# Side-chain swaps in a nanobody against a Bacteroidota protein

The nanobody covered a patch of beta strands and adjoining loops, where aromatic and aliphatic side chains lay among charged ones. This surface belonged to the target, a carboxypeptidase regulatory-like domain-containing protein from Bacteroidota. Every structure and binding outcome described here was computed, and none was measured.

Target sequence: MTDLRSMWWLSMLLCCSWFGCSDDPPVDDDFHASEDYNRSIQVEVKHLYDMSTAADSLLTDVTILLFEDRDNFAFGGYPDAFRITDTTGKASFEFLSGSYYWIRATHPLLGELEDSVSTPANTLSFVFLTYF

Starting nanobody, numbered sequentially rather than by an antibody scheme: EVQLQASGGGFVQPGGSLRLSCAASGATDDTGLMGWFRQAPGKEREFVSAIIIGPITLHYYADSVKGRFTISRDNSKNTVYLQMNSLRAEDTATYYCAWQGYDGNAENEKYWGQGTQVTVSS

A model of the two together, with the target as the first chain:
Amino acid sequence: MTDLRSMWWLSMLLCCSWFGCSDDPPVDDDFHASEDYNRSIQVEVKHLYDMSTAADSLLTDVTILLFEDRDNFAFGGYPDAFRITDTTGKASFEFLSGSYYWIRATHPLLGELEDSVSTPANTLSFVFLTYF
Amino acid sequence: EVQLQASGGGFVQPGGSLRLSCAASGATDDTGLMGWFRQAPGKEREFVSAIIIGPITLHYYADSVKGRFTISRDNSKNTVYLQMNSLRAEDTATYYCAWQGYDGNAENEKYWGQGTQVTVSS
């Protein structure tokens, strides 16, 4: 026999009506659909072409791939998003839903770089990539 | 706005071949991520293959199709092809093409074409 009080447990566990009264860190993952796409990444790519003077240049035309799934990243799966760096050497990703991303940058001449970044809700996360 | 037209589906016996086409119109860039996805009845849509077109060209394949399927682009016709060889019953599905421009800003959305049916059966 299903107890009506056990159904109230779901309501207590999902006490979203208390948003204004909670100072605790939010519990991840229950899929606050209104907040799913509120994460951003900015990638900046430079080429350090003179190690002795630390001279560098901004790199355009770098293809930046984002992967939320580590297997897709590791084994050549398709990316969840991609961008190409602009004339300021930057690529921006907005309205992401994942909390962590693997990154692969590919330059036509300089090859590949890999990185990763955590992407907390309601934040802009920065990634700086340097080719040598 | 980008519009996608997928075609080339059909009925084929196991071991046979088909070539799917996805023609894009309304795209202002010659760069983008174009991909093929498929969905069999009662299953979730799954990734098949994708191509990134930009300063470099990158090709992607799901493990289940690697070695049998080949994605390619005809730049003169703004069309992406999926050559499907050695077809199996498990490849039976509705195949969808999708496009995402490299700009992908605040509207990180994919454009979807209508599906084309592929049926592999003896």

In the starting model, binder Phe37, Phe47, Ala50 and Tyr60 gathered around target Tyr78. Binder Leu33 and Ile52 rested on target Phe82, while binder Thr31, Pro55 and Tyr102 met target Ile84. Each candidate was built from and compared with the reference, the best design up to that point.

## Candidate 1: L33F and G101F

Predicted affinity following L33F and G101F turned out about unchanged. In CDR1, Leu33 had touched target Phe82, and the larger Phe33 also reached Tyr78 in a shifted pose. CDR3 position 101 made no lasting contact as either residue. The pair was not kept.

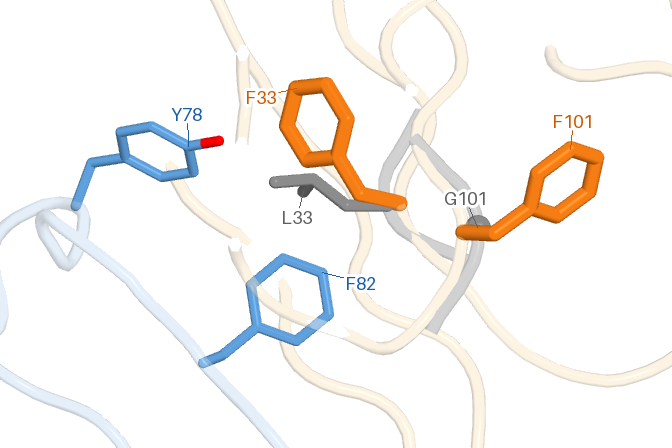
L33F and G101F with target Tyr78 and Phe82, the old binder overlaid on the new pose, with old side chains gray, new ones orange and target residues blue. Only one of the repeated predictions is pictured each time, with dashes for its possible hydrogen bonds; the discussion ignores those that don't recur across predictions.

## Candidate 2: D103R

D103R was evaluated for its effect on binding, and the computed call was neutral. The pose moved, but neither aspartate nor arginine at this CDR3 position held onto the target, which may be why reversing the charge mattered little. The reference stayed.

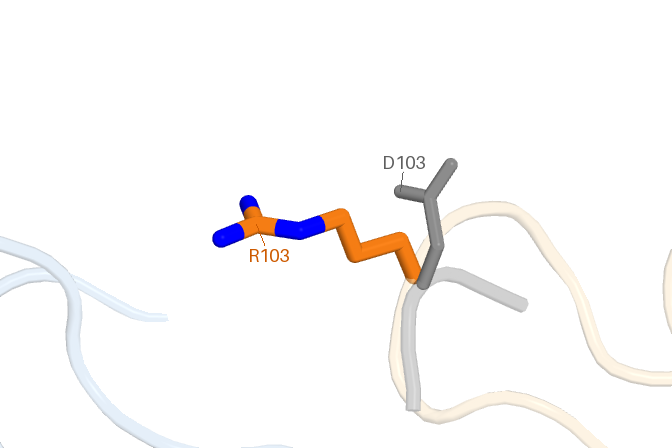
D103R, the old binder overlaid on the new pose, with no target residue near enough to draw.

## Candidate 3: G54K

Once G54K was made, the predicted interaction was severely undermined. Gly54 in CDR2 had only grazed target Ile84. The lysine variant could not be placed reliably, so its contacts offered no explanation, though the loop may need glycine's small size or backbone freedom. Glycine stayed.

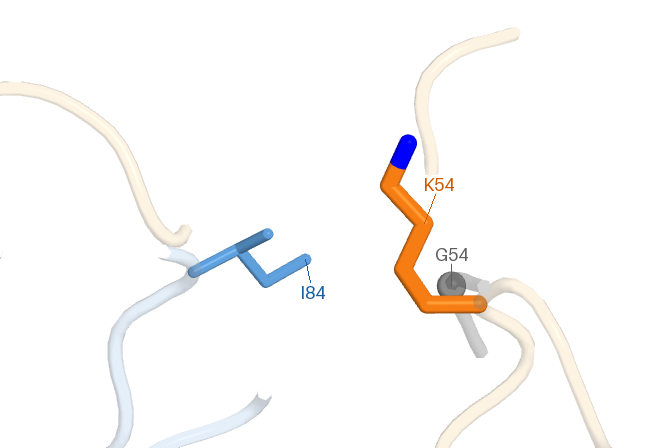
G54K with target Ile84, the variant overlaid on the earlier pose.

## Candidate 4: E109Y

In silico, the E109Y variant's affinity improved over the reference. Glu109 in CDR3 had lacked a stable partner, whereas Tyr109 hydrogen-bonded to target Tyr78 in a shifted pose. A rigid ring carrying a hydroxyl plausibly suited this aromatic part of the target better than a flexible carboxylate. E109Y was carried forward.

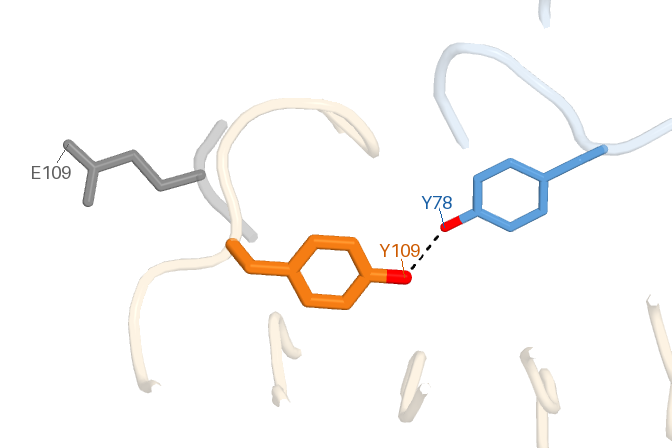
E109Y with target Tyr78.

## Candidate 5: Y102W

The sequence containing Y102W was predicted to bind about as tightly as the reference. Tyr102 in CDR3 had lain against target Arg83 and Ile84, and tryptophan lay against Phe82 and Ile84. The larger ring seemed merely to trade one contact for another, and it was not adopted.

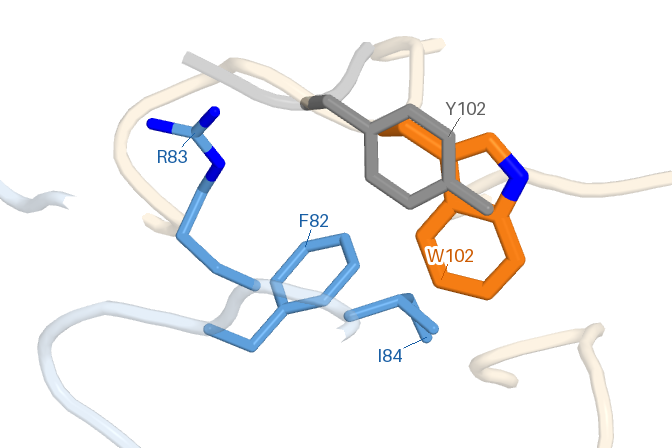
Y102W with target Phe82, Arg83 and Ile84.

## Candidate 6: G32S

Our model estimated that G32S did not appreciably change binding. Glycine and serine at this CDR1 position both just brushed target Phe82, so the added hydroxyl apparently found nothing useful to do. Gly32 was retained.

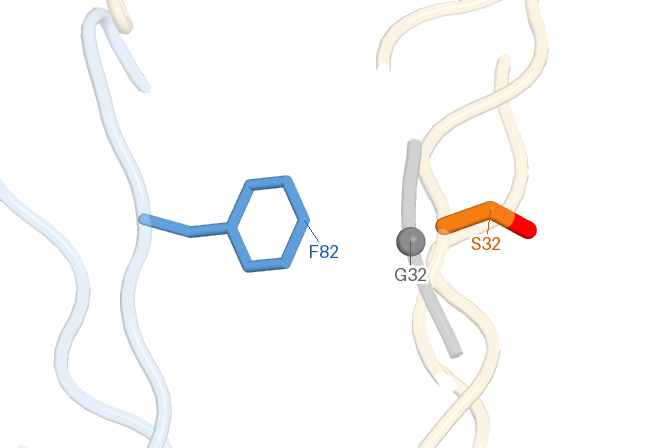
G32S with target Phe82.

## Candidate 7: Y102D

Predicted affinity following Y102D turned out higher. The CDR3 tyrosine's packing against target Arg83 and Ile84 gave way to a hydrogen bond from the Asp102 backbone to Arg83. A negative charge near arginine may have helped, although no salt bridge appeared, or the shorter side chain may have let the main chain settle closer. Y102D joined E109Y in the reference.

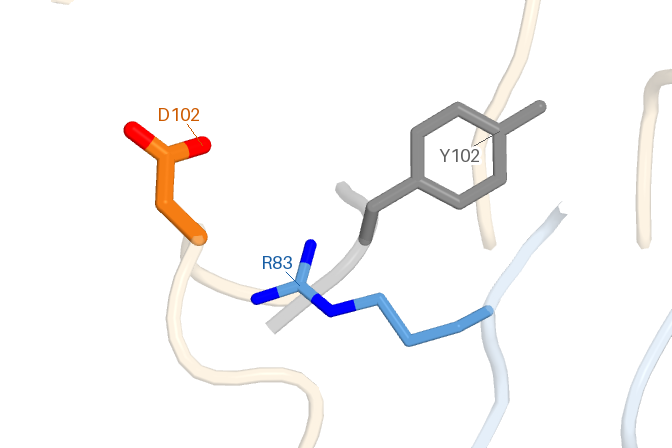
Y102D with target Arg83, the old binder overlaid on the new pose.

## Candidate 8: T31K and P55I

T31K and P55I were evaluated together, and the computed call on binding was strongly unfavorable. CDR1 position 31 exchanged packing on target Ile84 for a salt bridge with Asp61. CDR2 position 55 also left Ile84, while keeping target Asp61 and Pro108. As the pose shifted, binder Gly104 gained a backbone bond with target Glu94, but binder Ile56 and Ala106 parted from target Thr63 and Asp80, respectively. This candidate could not apportion the loss between the swaps, and both were dropped.

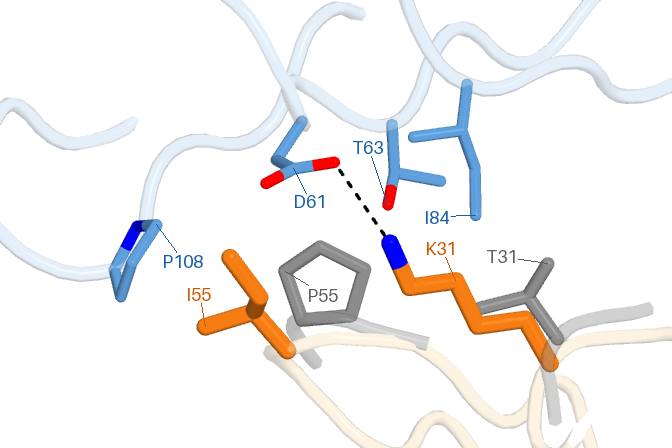
T31K and P55I with target Asp61, Thr63, Ile84 and Pro108.

## Candidate 9: E107Y and Y109A

Once E107Y and Y109A were made in CDR3, the modelled interaction was greatly weakened. Glu107 had sat near the like charge of target Asp80, and Tyr107 instead leaned on target Tyr37 and Phe95. Ala109 lost both the hydrogen bond and the packing with target Tyr78, and the pose moved, rearranging framework and CDR2 contacts. Removing Tyr109 was a plausible cause, though not isolated here. Neither swap was kept.

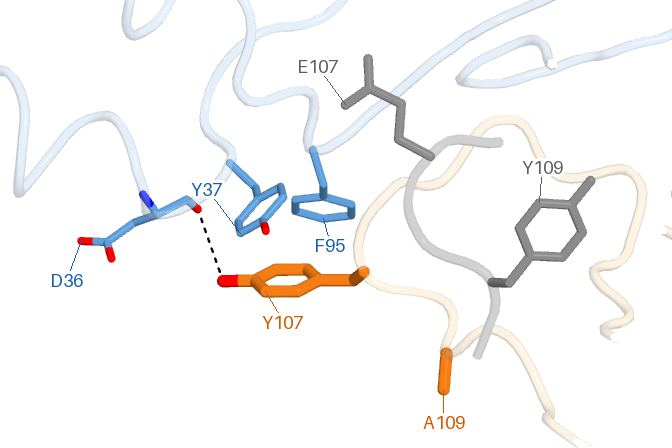
E107Y and Y109A with target Asp36, Tyr37 and Phe95, the old binder overlaid on the new pose.

## Candidate 10: Y109H

In silico, the Y109H variant's affinity declined relative to the reference. Histidine kept neither the hydrogen bond nor the packing that tyrosine had made with target Tyr78. The shifted pose added some contacts elsewhere but pulled binder Tyr60 off target Gly77 and Tyr78. Histidine is also aromatic and polar, so its shorter reach may have been the problem. Tyr109 stayed.

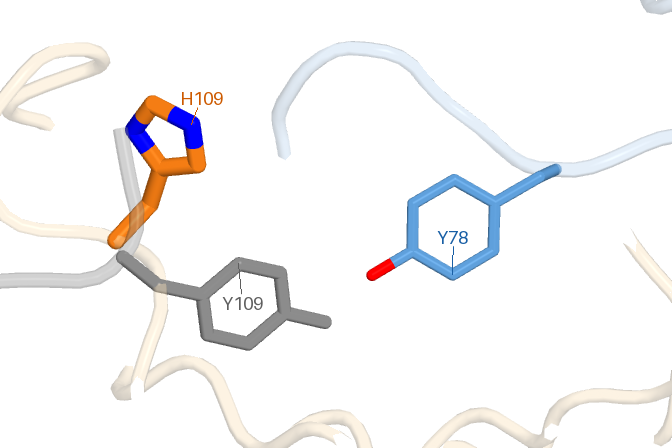
Y109H with target Tyr78.

## Candidate 11: D103S

The sequence containing D103S bound with essentially unchanged tightness in the model. By now Asp103 skimmed target Arg83 and Glu94, and serine skimmed only Arg83. The carboxylate therefore seemed dispensable, but removing it gained nothing, and the reference stood.

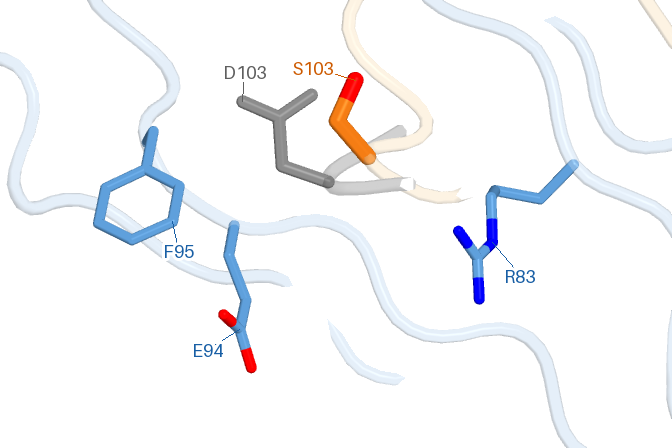
D103S with target Arg83, Glu94 and Phe95.

## Candidate 12: D103L

Our model estimated that D103L diminished binding. Leucine lost the faint contacts with target Arg83 and Glu94. Binder Asp102 also lost its backbone bond to Arg83, and binder Pro55 left target Pro108. Since serine and, in an earlier background, arginine were tolerated, this loop position may prefer a polar residue. The swap was discarded.

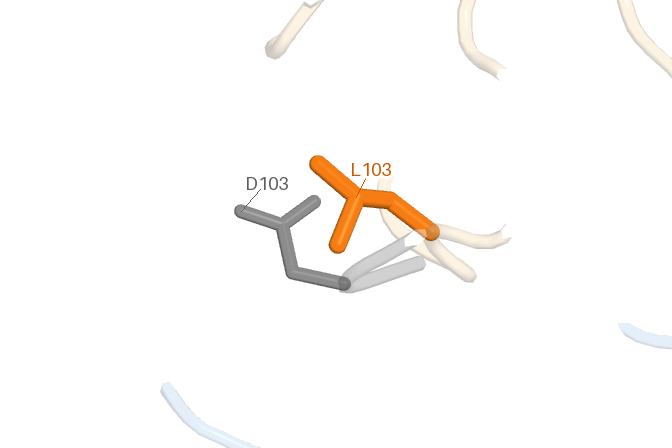
D103L, the old binder overlaid on the new pose, with no target residue within drawing range.

## Candidate 13: N105S and K110D

Predicted affinity following N105S and K110D turned out higher. Position 105 touched target Asp80 and Ala81 only lightly before and after, and position 110 had no steady partner either way. These contacts did not explain the gain, and neither CDR3 swap could be credited alone. Both entered the reference.

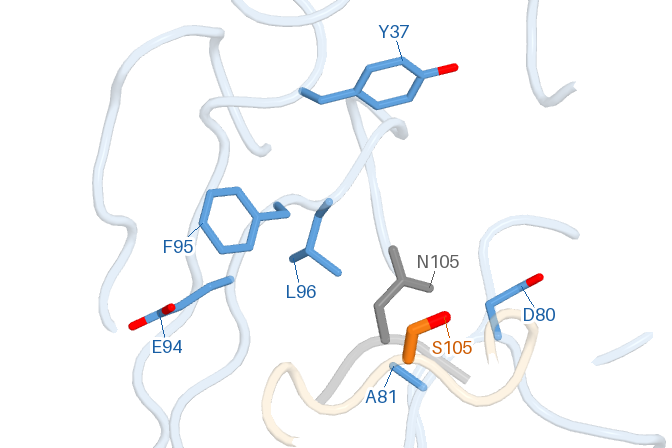
N105S with target Tyr37, Asp80, Ala81, Glu94, Phe95 and Leu96.

## Candidate 14: E107R

E107R was evaluated for its effect on binding, and the predicted effect was neutral. Arginine kept the packing against target Asp80 and replaced a like-charge pairing with a salt bridge. The cost of desolvating and ordering a long charged side chain may have offset the attraction. Glu107 remained.

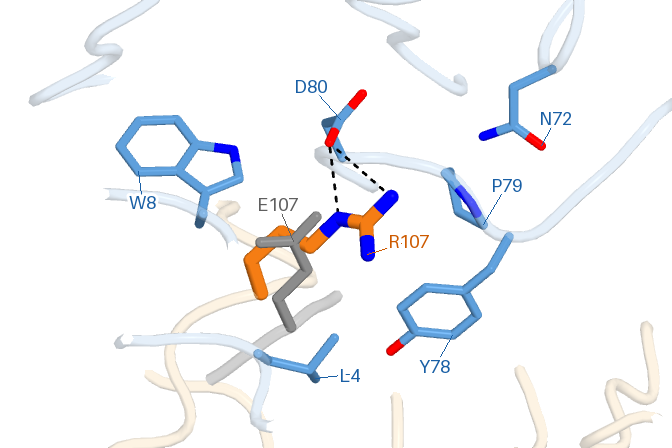
E107R with target Leu4, Trp8, Asn72, Tyr78, Pro79 and Asp80.

## Candidate 15: L33M and E107R

Once L33M and E107R were made, the predicted interaction was undermined. Met33 touched target Tyr78 and Phe82 as leucine had, while Arg107 bridged to Asp80 and also engaged Tyr78. Elsewhere, binder Gln100 and Asp103 lost hydrogen bonds to target Phe82 and Glu94, and binder Ala106 lost its packing on Tyr78. Because E107R alone was neutral, the flexible methionine, or its combination with arginine, probably unsettled CDR3. The pair was dropped.

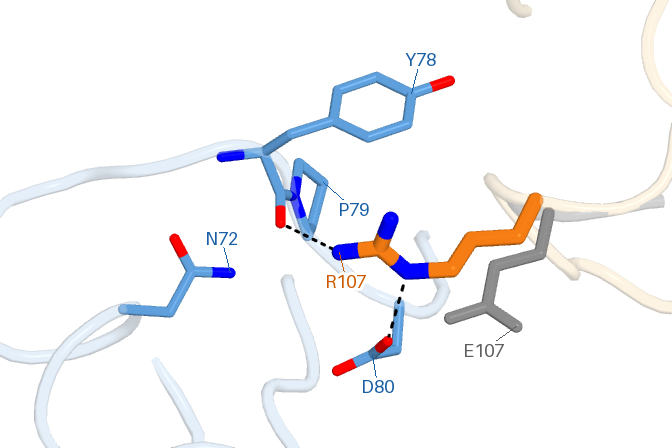
E107R with target Asn72, Tyr78, Pro79 and Asp80.

## Candidate 16: G54A

In silico, the G54A variant's affinity fell below that of the reference. The added methyl turned a glancing contact with target Ile84 into real packing. Other contacts appeared too, but the hydrogen bonds from binder Gln100 and Asp103 to the backbone of target Phe82 and Glu94 disappeared. Together with G54K, this suggested that even a small side chain here disturbed the fit. Gly54 stayed.

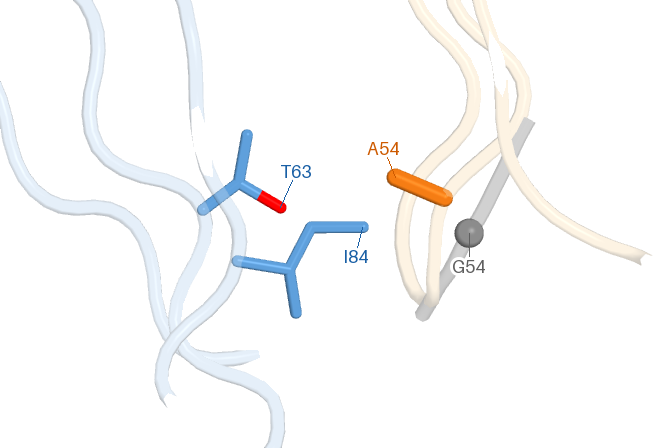
G54A with target Thr63 and Ile84.

## Candidate 17: P55I

The sequence containing P55I was predicted to bind far more loosely. Isoleucine kept target Asp61 and Pro108 but lost Ile84. The pose shifted, breaking the hydrogen bonds from binder Gln100, Asp103 and Gly104 to the target backbone. Proline's ring restricts the main chain and probably held CDR2 in a fitting shape. Its removal might also have accounted for candidate 8, although that background differed. The swap was rejected.

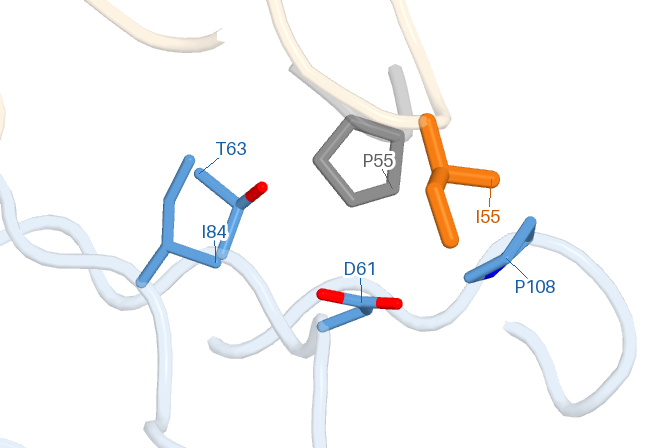
P55I with target Asp61, Thr63, Ile84 and Pro108.

## The design with Y102D, N105S, E109Y and K110D

Candidate 13 was the best overall. Its predicted binding was far better than that of the starting nanobody, and its interface was modelled with confidence. All four retained swaps lay in CDR3.

Final sequence: EVQLQASGGGFVQPGGSLRLSCAASGATDDTGLMGWFRQAPGKEREFVSAIIIGPITLHYYADSVKGRFTISRDNSKNTVYLQMNSLRAEDTATYYCAWQGDDGSAENYDYWGQGTQVTVSS

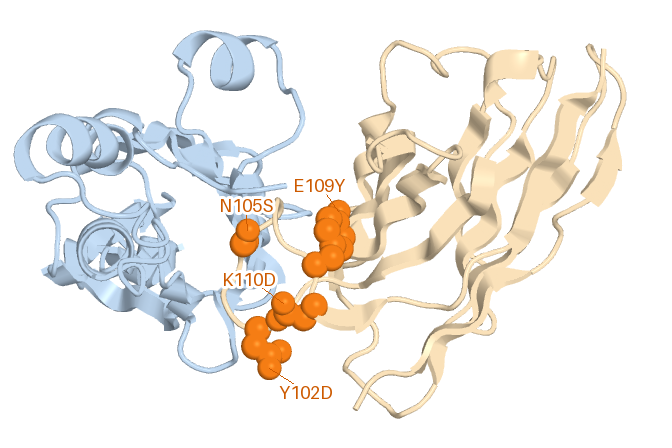
The whole final complex, with the target pale blue, the binder pale orange and the side chains changed by Y102D, N105S, E109Y and K110D as orange spheres.

## What this target wants from a binder

The predictions favored aromatic and aliphatic cover for target Tyr78, supplied by binder Leu33, Phe47, Ala50 and Tyr60, together with a tyrosine at 109 to hydrogen-bond to it. Binder Leu33 and Ile52 covered target Phe82, and binder Thr31 and Pro55 covered Ile84. CDR2 did best with glycine at 54 and proline at 55, next to Ile56, which rested on target Thr63, Thr106 and Pro108.

Along the target's strands, the favored design relied on CDR3 hydrogen bonds. The main chain of binder Asp102, Asp103, Gly104 and Ala106 bonded to target Arg83, Glu94, Phe82 and Asp80, respectively, and binder Gln100 reached the Phe82 backbone. Aspartate was preferred to an aromatic ring at 102, and a polar residue to leucine at 103. Ser105 and Asp110 were favored as a pair.

The predictions argued against adding a side chain at 54, replacing Pro55 with isoleucine, shortening Tyr109, or combining Met33 with Arg107. A new salt bridge or extra packing did not ensure better computed binding, and the weaker candidates often lost CDR3 hydrogen bonds even when the swap lay in another loop.